# Charge Pairing and Apolar Packing at a Mixed Surface of a Bacterial Dehydratase

The target was a putative pterin-4-alpha-carbinolamine dehydratase from Bacteria, and the binder was an antibody Fv with one heavy and one light variable domain. The site posed a mixed chemical problem. A small apolar and glycine-containing patch, with a histidine beside it, lay among strands carrying both acidic and basic side chains. A binder therefore had to cover the patch without stranding charge on it, and had to meet each charged residue with its opposite.

Binding outcomes here were estimated by computation from modelled interfaces; none has been measured, and the structures are models too. Residues are numbered sequentially along each chain, not by an antibody scheme.

Target sequence: MELSEKKCISCEGAGSALADEEVEAMLMQIPGWEVSGIRIERTFRLSNFVEAMKLANQIAEIAEQENHHPDLHISWGKVRVELSTHSVGGLSENDFIVAAKINKIWDREEHEQAI

Starting design: VH: DVQLQESGPSLVKPSQTLSLTCSVTGDSDIESPRSWIRKFPGNRLEYMGFVYFNGSAYYNPSLKSRISITRDTSKNQYYLDLNSVTTEDTATYYCANENLDYWGQGTLVTVSA VL: DIVLTQSPATLSVTPGNSVSLSCRASQSISDKLHWYQQKSHESPRLLIKYADELESGIPSRFSGSGSGTDFTLSINSVETEDFGMYFCQQDKGKLKTFGGGTKLEIK

Here is the predicted structure of the unmutated complex.
Amino acid sequence: MELSEKKCISCEGAGSALADEEVEAMLMQIPGWEVSGIRIERTFRLSNFVEAMKLANQIAEIAEQENHHPDLHISWGKVRVELSTHSVGGLSENDFIVAAKINKIWDREEHEQAI
Amino acid sequence: DVQLQESGPSLVKPSQTLSLTCSVTGDSDIESPRSWIRKFPGNRLEYMGFVYFNGSAYYNPSLKSRISITRDTSKNQYYLDLNSVTTEDTATYYCANENLDYWGQGTLVTVSA
Amino acid sequence: DIVLTQSPATLSVTPGNSVSLSCRASQSISDKLHWYQQKSHESPRLLIKYADELESGIPSRFSGSGSGTDFTLSINSVETEDFGMYFCQQDKGKLKTFGGGTKLEIK
């Protein structure tokens, strides 16, 4: 099953963060994302501030649906998205699920604009 | 505003444990990891490690056998213990938030016989 | 470990002139490079994050550029308050490392 098709699960009472090997494998499924310190992140570049806000709102909808919320850093023409799971002290599958869903929105918009 | 303040002894003897406290006040994300950094004489900075809200820690491999970073969430305090110190551990010690955009004032610790 | 090499070690400048400080990484760190200023008896102060993003409250005469391995901090029209130490820092991975610093001093 593709990551973007999975649903986030509660990490409440969950054991530990993903091992480095698991992170590497999942990172291959979400192109454009990088490990940075204790989180994964990706920066999306857009044509102006309104388009940055539009993407941020789409990400907000995903986050509410999954009950797993990234940190967003929004500026003119740019959205940096940071994901981690504090309850496990690192990265969980939920971080990668949300990242994959964000990629799916981004890839869909690129194809539509190209046409 | 987030404020970070280091406290502890300014003089430690060789082979002892250096123990410092970082007290955090102000409007802060208490779940954010907290870091310890030190600055040696000669202006070399070294990242020492961090601790997550849940108590998990990451340590600089060069310090791994000697370092412990812990926290008390009820006091919003973070602790550094560095074992078996030598004069090479003389430095100014800082606490900071995870992305290093807020730093404490720093505390000079001298290791001397 | 990712080693950051800053040059020059010391840079003397007359106020009003412009300067550039260099930071080179031992391997690619994409844009994960940040710049700090530290004056005597003060804590480090974040100036630039992610190579080129000016931190809130930092004067616009500061700017950053670069990606991969070569990074530059530029200060247009240096002011007397700008003298001090400048450090670059990377956080591509969990282990953050710092450059050795550049001392900016009055000529």

In the starting model, heavy F50 and Y52 covered target I38, with Y52 also reaching G89 and G90, while heavy E98 paired with target R39. On the light chain, K32 faced target E34 and E41, and E53 faced target K78 and R80. Each mutant below was compared with the incumbent, the best design up to that point.

## 1. Heavy N99→R

The first mutant carried one substitution in the third heavy-chain loop (CDR-H3), heavy N99→R. It brought a large predicted gain and became the incumbent. N99 had made no lasting contact with the target. R99 formed salt bridges with target D71 and E82, although it also lay near target R39, which has the same charge. The likely reason is that a positive side chain suited the two acids, outweighing the repulsion from R39.

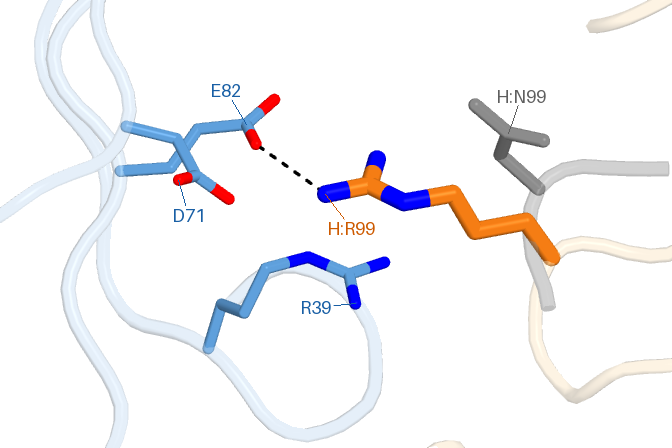
Close-up of heavy N99→R, with the old side chain in gray, the new one in orange and target residues R39, D71 and E82 in blue. In every panel, a dashed line is a polar contact in that particular model; the text goes by what most predictions agree on, which may be fewer bonds.

## 2. Heavy N54→H

The next substitution was heavy N54→H, in the second heavy-chain loop (CDR-H2). Predicted binding was essentially unchanged, and the incumbent stood. N54 had only grazed target S87, V88 and G89; H54 grazed V88 and G89. Elsewhere, light D91 gained a salt bridge with target R39, while heavy Y52 lost its packing on G90 and heavy E98 its packing on I38. With light contact before and after, this side chain probably had little influence.

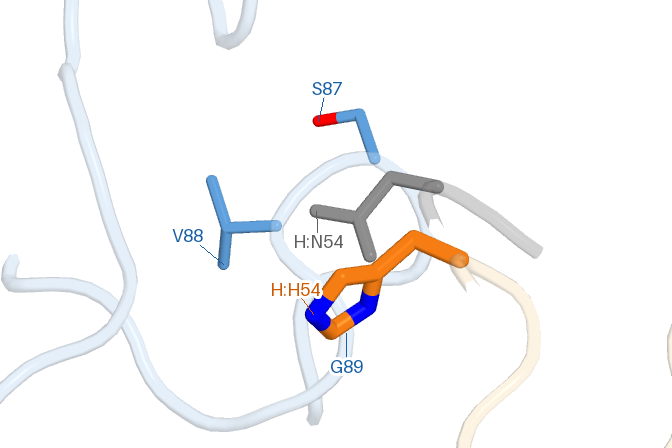
Close-up of heavy N54→H beside target residues S87, V88 and G89.

## 3. Heavy R99→F

Here heavy R99, in CDR-H3, was replaced by phenylalanine: R99→F. The result was a large predicted loss, and R99 was kept. The arginine had held salt bridges with target D71 and E82. The model of the mutant was too uncertain for its contacts to be read, so the explanation rests on the side chain alone: phenylalanine is uncharged and could not have replaced those salt bridges.

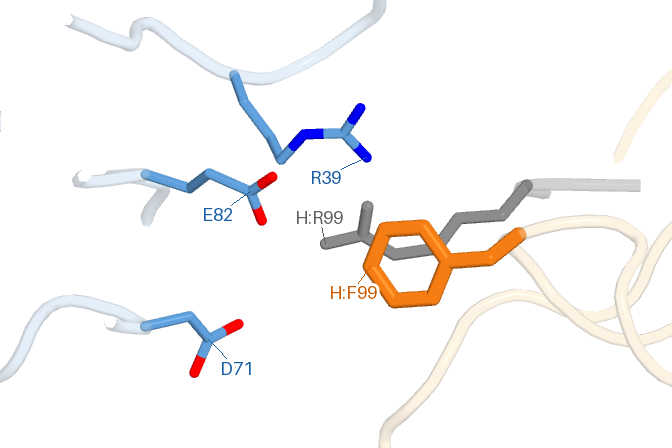
Close-up of heavy R99→F with target residues R39, D71 and E82.

## 4. Light E53→W

This mutant had light E53→W, in the second light-chain loop (CDR-L2). It was predicted to bind about as well as the incumbent, which was retained. E53 had formed salt bridges with target K78 and R80. W53 instead packed against H73, I74, S75, K78 and R80, while neighbouring light Y50 lost its contacts with target E41. The large aromatic surface may have compensated for the missing charge pairs.

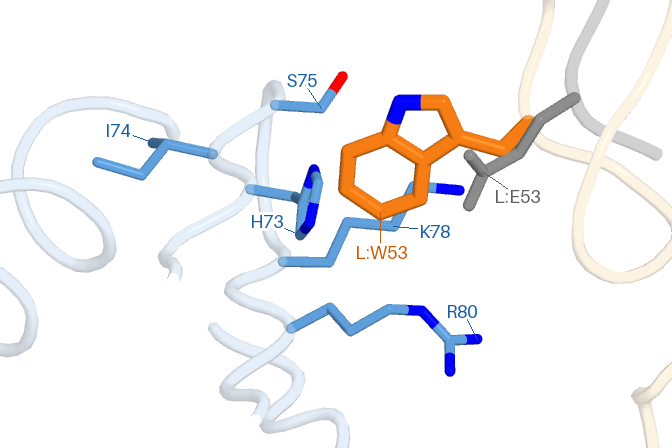
Close-up of light E53→W with target residues H73, I74, S75, K78 and R80.

## 5. Heavy R99→N, light G93→E and light K96→P

Three substitutions were combined: heavy R99→N in CDR-H3, and light G93→E and K96→P in the third light-chain loop (CDR-L3). Together they gave a large predicted loss, and none was carried forward. In the incumbent, R99 bridged target D71 and E82, G93 only brushed G37, and K96 had no lasting contact. The mutant's modelled placement was unreliable, so no new contacts could be assigned. Asparagine's lack of charge probably contributed, but the shares of the three substitutions could not be separated.

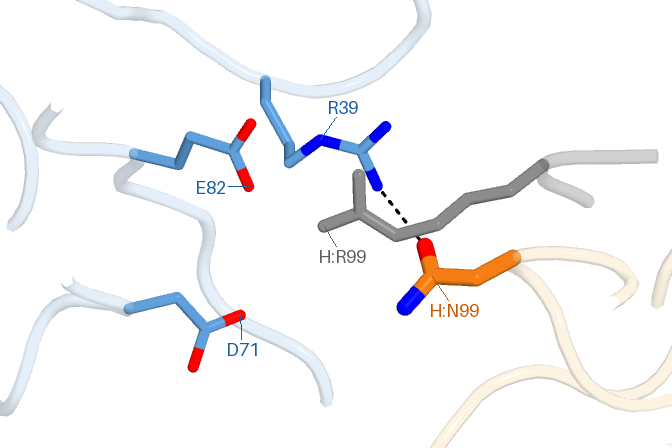
Close-up of heavy R99→N with target residues R39, D71 and E82.

## 6. Heavy R34→Y, heavy Y52→F and heavy R99→N

This mutant joined heavy R34→Y in the first heavy-chain loop (CDR-H1), Y52→F in CDR-H2 and R99→N in CDR-H3. The set produced a predicted loss and was set aside. Position 34 lacked a lasting contact with either residue. F52 still packed against target I38 and G89, and added H86, but gave up the hydrogen bond Y52 had made to the backbone of G89. N99 only grazed R39, without the salt bridges to D71 and E82. Those missing charge pairs were a plausible cause, though the three substitutions were not tested apart.

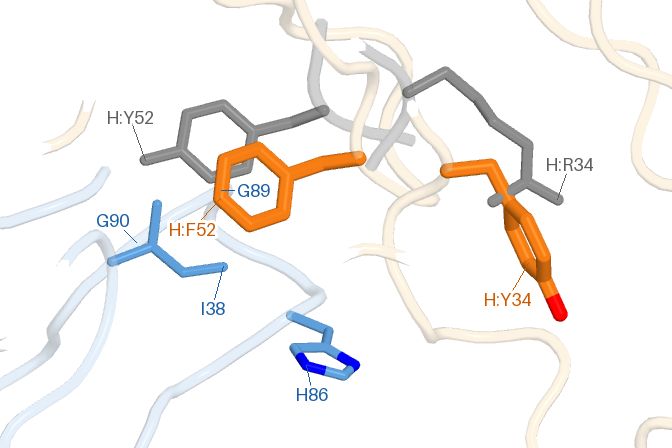
Close-up of heavy Y52→F and R34→Y with target residues I38, H86, G89 and G90.

## 7. Heavy E98→N

The substitution was heavy E98→N, next to R99 in CDR-H3. It led to a predicted loss, leaving the incumbent in place. E98 had formed a salt bridge with target R39 and packed against I38; N98 made only slight contact with both. Light Y50 gained a hydrogen bond to R39, evidently without making up the difference. Asparagine is neutral, so the lost charge pair with R39 is the simplest explanation.

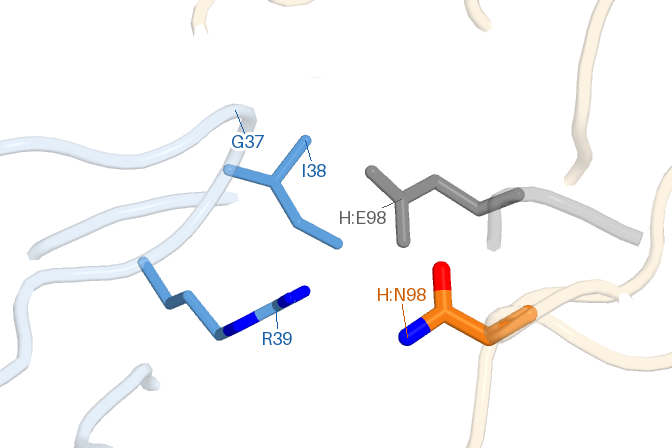
Close-up of heavy E98→N with target residues G37, I38 and R39.

## 8. Light K92→Y

Light K92→Y was made in CDR-L3. There was no appreciable predicted change, and K92 remained. The lysine's salt bridge with target E34 disappeared, and residue 92 instead formed a backbone-to-backbone hydrogen bond with G37. Heavy P33 gained packing on H86, while heavy Y52 lost I38, light S30 lost E34 and light Y50 lost E41. These shifts do not show clearly why the prediction held level; the K92 charge pair may have mattered only modestly.

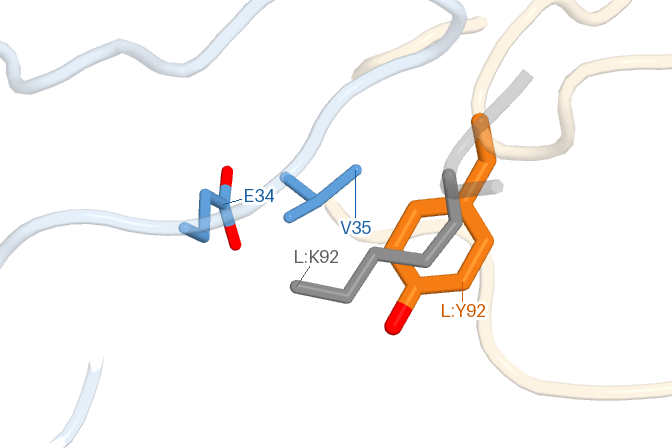
Close-up of light K92→Y with target residues E34 and V35.

## 9. Heavy E31→Q, heavy P33→L and light K92→F

Two substitutions in CDR-H1, heavy E31→Q and P33→L, were joined by light K92→F in CDR-L3. The combination was predicted to be level with the incumbent, so nothing was carried forward. Residue 31 only grazed target H86 before and after, and residue 33 packed against I38 in both forms. F92 packed against E34 where K92 had formed a salt bridge. Largely conserved contacts in the heavy chain fit the level result, but opposing effects among the three cannot be excluded.

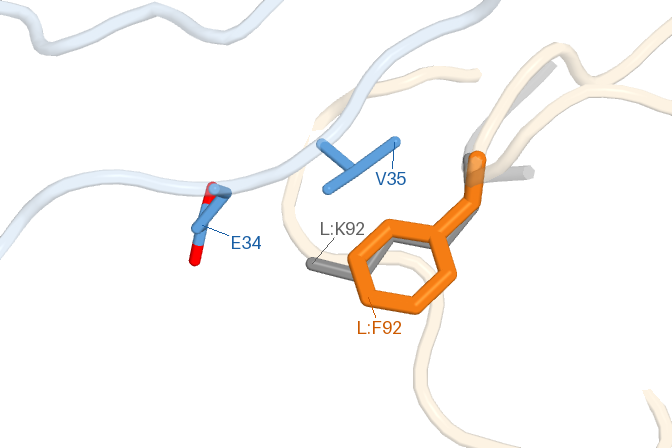
Close-up of light K92→F with target residues E34 and V35.

## 10. Heavy F50→W

One aromatic residue replaced another in CDR-H2: heavy F50→W. This mutant showed a predicted gain and became the new incumbent, alongside the retained R99. Both F50 and W50 packed against target I38. Around them, heavy Y52 gained a hydrogen bond to H86 but lost its bond to the backbone of G89, and heavy E98 lost its packing on I38. Tryptophan's larger aromatic surface may have covered the apolar patch better, although the contacts alone do not settle it.

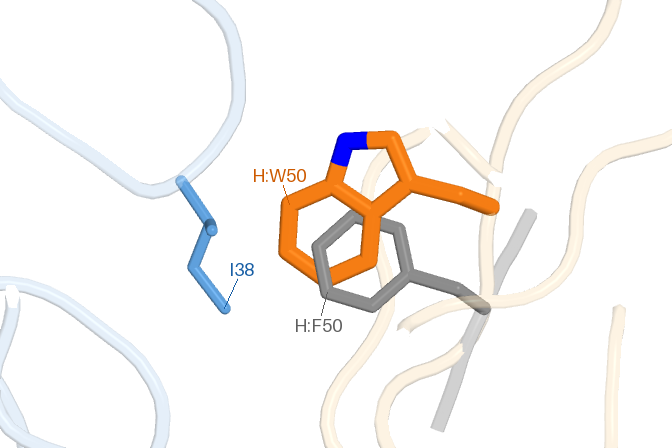
Close-up of heavy F50→W with target residue I38.

## 11. Heavy Y52→R

Also in CDR-H2, this mutant carried heavy Y52→R. It suffered a predicted loss, and W50 and R99 stayed in the incumbent with Y52. The tyrosine had packed against target I38 and G89 and hydrogen-bonded to H86. R52 kept the packing on G89 and gained a hydrogen bond to its backbone, but lost I38 and H86. A charged side chain was probably a poorer partner for this largely apolar patch.

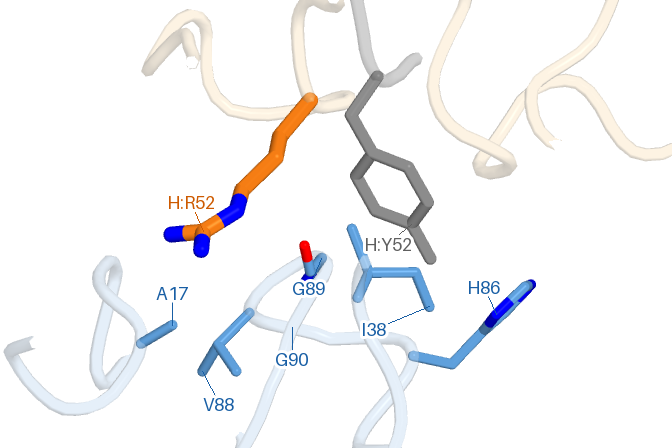
Close-up of heavy Y52→R with target residues A17, I38, H86, V88, G89 and G90.

## 12. Heavy E98→Y, heavy R99→E and light Y50→W

This mutant combined heavy E98→Y and R99→E in CDR-H3 with light Y50→W in CDR-L2. A large predicted loss followed, and the incumbent was unchanged. Y98 packed against target I38 and R39 and hydrogen-bonded through its side chain to the backbone of I38. E99 took over the salt bridge with R39, but the one between R99 and E82 was gone. W50 still packed against R80 while losing E41. Reversing the charge at 99 near acidic E82 was probably unfavorable, though the combination does not isolate it.

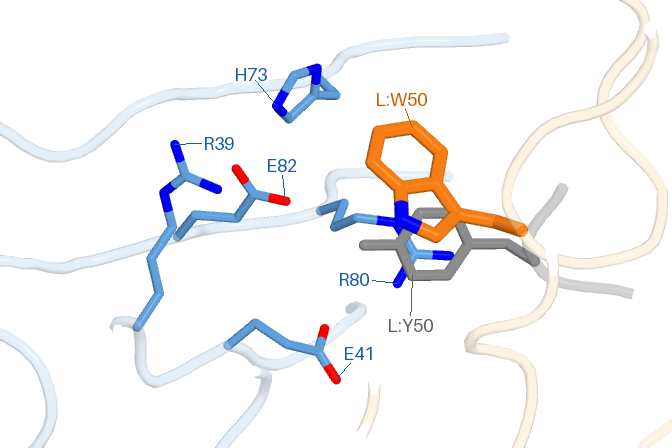
Close-up of light Y50→W with target residues R39, E41, H73, R80 and E82.

## 13. Heavy E31→L, heavy Y52→S and light D52→A

Three loops changed at once, through heavy E31→L in CDR-H1, heavy Y52→S in CDR-H2 and light D52→A in CDR-L2. The set gave a predicted gain, and all three substitutions entered the incumbent. E31 had only grazed target H86, whereas L31 packed against it. S52 kept contact with G89 but gave up I38 and H86, and A52 no longer had the salt bridge D52 had made with K78. Heavy W50 gained packing on G37, and light D91 a hydrogen bond to S36. Apolar leucine may have suited H86 better than a charged glutamate, but the credit belongs to the set.

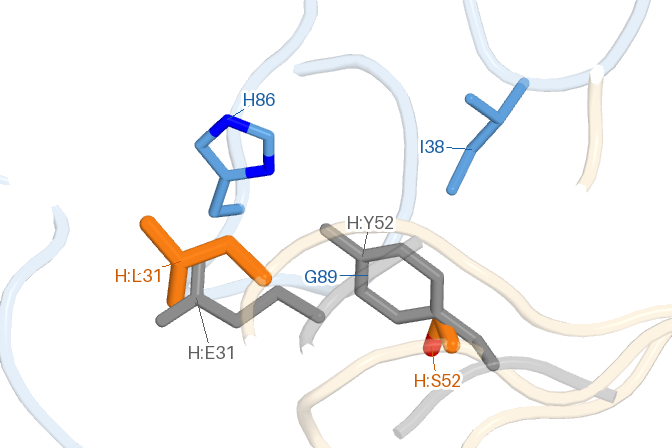
Close-up of heavy Y52→S and E31→L with target residues I38, H86 and G89.

## 14. Heavy S56→D, light K32→R and light D91→S

The substitutions were heavy S56→D in CDR-H2, light K32→R in the first light-chain loop (CDR-L1) and light D91→S in CDR-L3. Their joint outcome was a large predicted loss, and all were dropped. S56 had only brushed target V88 and G89. K32 had formed salt bridges with E34 and E41, and D91 had paired with R39 and hydrogen-bonded to S36. The mutant's pose was too doubtful to show what replaced them. Serine could not have kept D91's charge pair, a possible but unisolated cause.

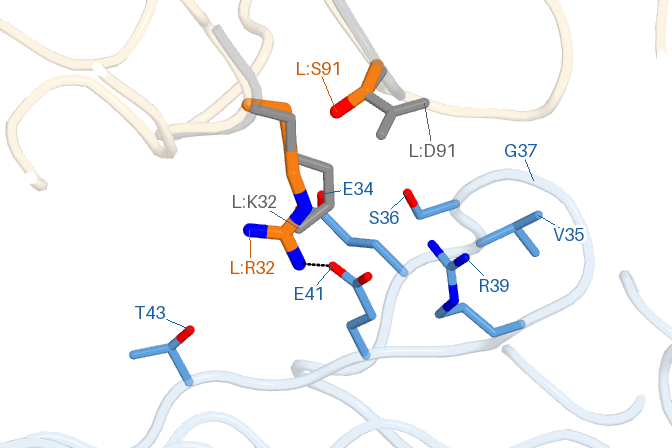
Close-up of light K32→R and D91→S with target residues E34, V35, S36, G37, R39, E41 and T43.

## 15. Heavy F53→L

Heavy F53→L was a single substitution in CDR-H2. It came with a predicted loss, and F53 was retained. The phenylalanine had touched target H86 only lightly, and L53 made no lasting contact. Nearby, heavy W50 lost its packing on G37. Leucine is also apolar, but smaller and not aromatic, which may have left H86 less well covered.

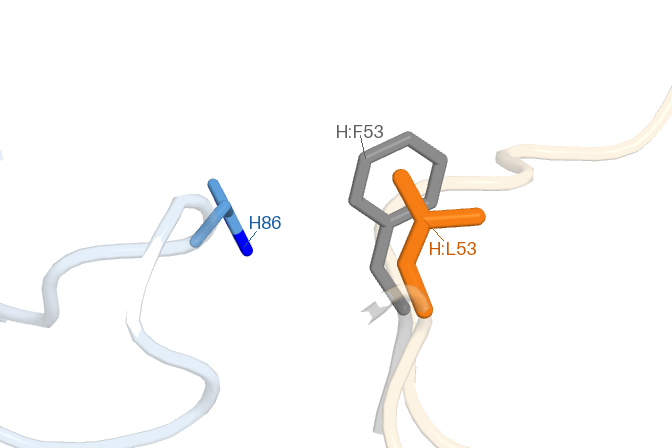
Close-up of heavy F53→L with target residue H86.

## 16. Heavy S52→D

In CDR-H2, heavy S52→D replaced a small polar residue with an acidic one. The consequence was a large predicted loss, and S52 stayed. S52 had packed against target G89; D52 merely grazed I38. Heavy F53 gained packing on I38, H86 and G89, but L31 lost H86 and P33 lost I38. A negative charge beside apolar I38 was probably unfavorable, even with the new contacts from F53.

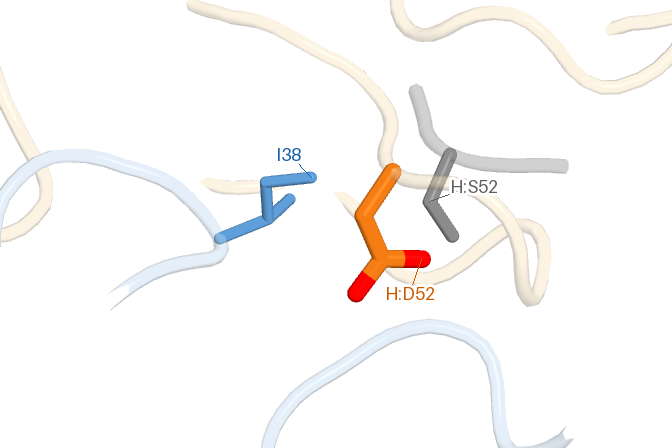
Close-up of heavy S52→D near target residue I38, with the old binder laid onto the new pose.

## 17. Heavy S52→F, heavy R99→Q and light G93→R

The last mutant combined heavy S52→F in CDR-H2, heavy R99→Q in CDR-H3 and light G93→R in CDR-L3. It met a large predicted loss, and the incumbent stood. S52 had packed against target G89, R99 had bridged E82, and G93 had made backbone-to-backbone hydrogen bonds with V35 and G37. No dependable arrangement was modelled for the mutant. Neutral glutamine could not have kept the salt bridge with E82, but the other two substitutions may have contributed as well.

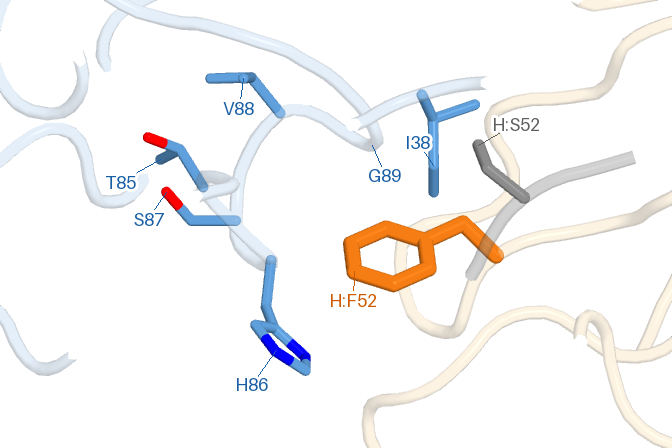
Close-up of heavy S52→F with target residues I38, T85, H86, S87, V88 and G89.

## The best design and what this target wanted

The best design overall was the thirteenth mutant, with a large predicted gain over the start. It carried heavy E31→L, F50→W, Y52→S and N99→R, together with light D52→A.

Final design: VH: DVQLQESGPSLVKPSQTLSLTCSVTGDSDILSPRSWIRKFPGNRLEYMGWVSFNGSAYYNPSLKSRISITRDTSKNQYYLDLNSVTTEDTATYYCANERLDYWGQGTLVTVSA VL: DIVLTQSPATLSVTPGNSVSLSCRASQSISDKLHWYQQKSHESPRLLIKYAAELESGIPSRFSGSGSGTDFTLSINSVETEDFGMYFCQQDKGKLKTFGGGTKLEIK

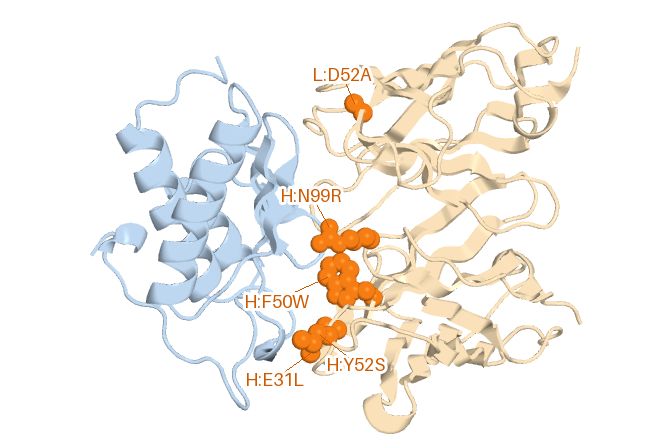
The whole final complex, with the target in pale blue, the binder in pale orange and the side chains that differ from the start as orange spheres.

The predictions favored a binder that matched charges at the rim and kept charge off the apolar patch. The clearest position was heavy 99, where arginine met target E82. Asparagine and phenylalanine were each predicted to be much weaker in single comparisons, and glutamate and glutamine appeared only in losing combinations. Lysine was never tried. Beside it, heavy 98 favored glutamate, facing target R39; neutral asparagine lost ground alone, and tyrosine did so in company.

Over target I38, G89 and H86, the predictions favored a large aromatic at heavy 50, with tryptophan ahead of phenylalanine, and phenylalanine over leucine at heavy 53. Heavy 52 called for more care. Arginine was worse than tyrosine, and aspartate much worse than serine, so charge is best avoided there. Serine's own merit is unproven, because it arrived with leucine at heavy 31 and alanine at light 52.

On the light chain, K32 faced target E34 and E41, and D91 faced R39. Keeping both is prudent, although they were changed only together with another residue. Substitutions of light G93 likewise appeared only in losing sets. Some positions were more forgiving: light 53 accepted glutamate or tryptophan, light 92 lysine or tyrosine, and heavy 54 asparagine or histidine, all with little predicted difference.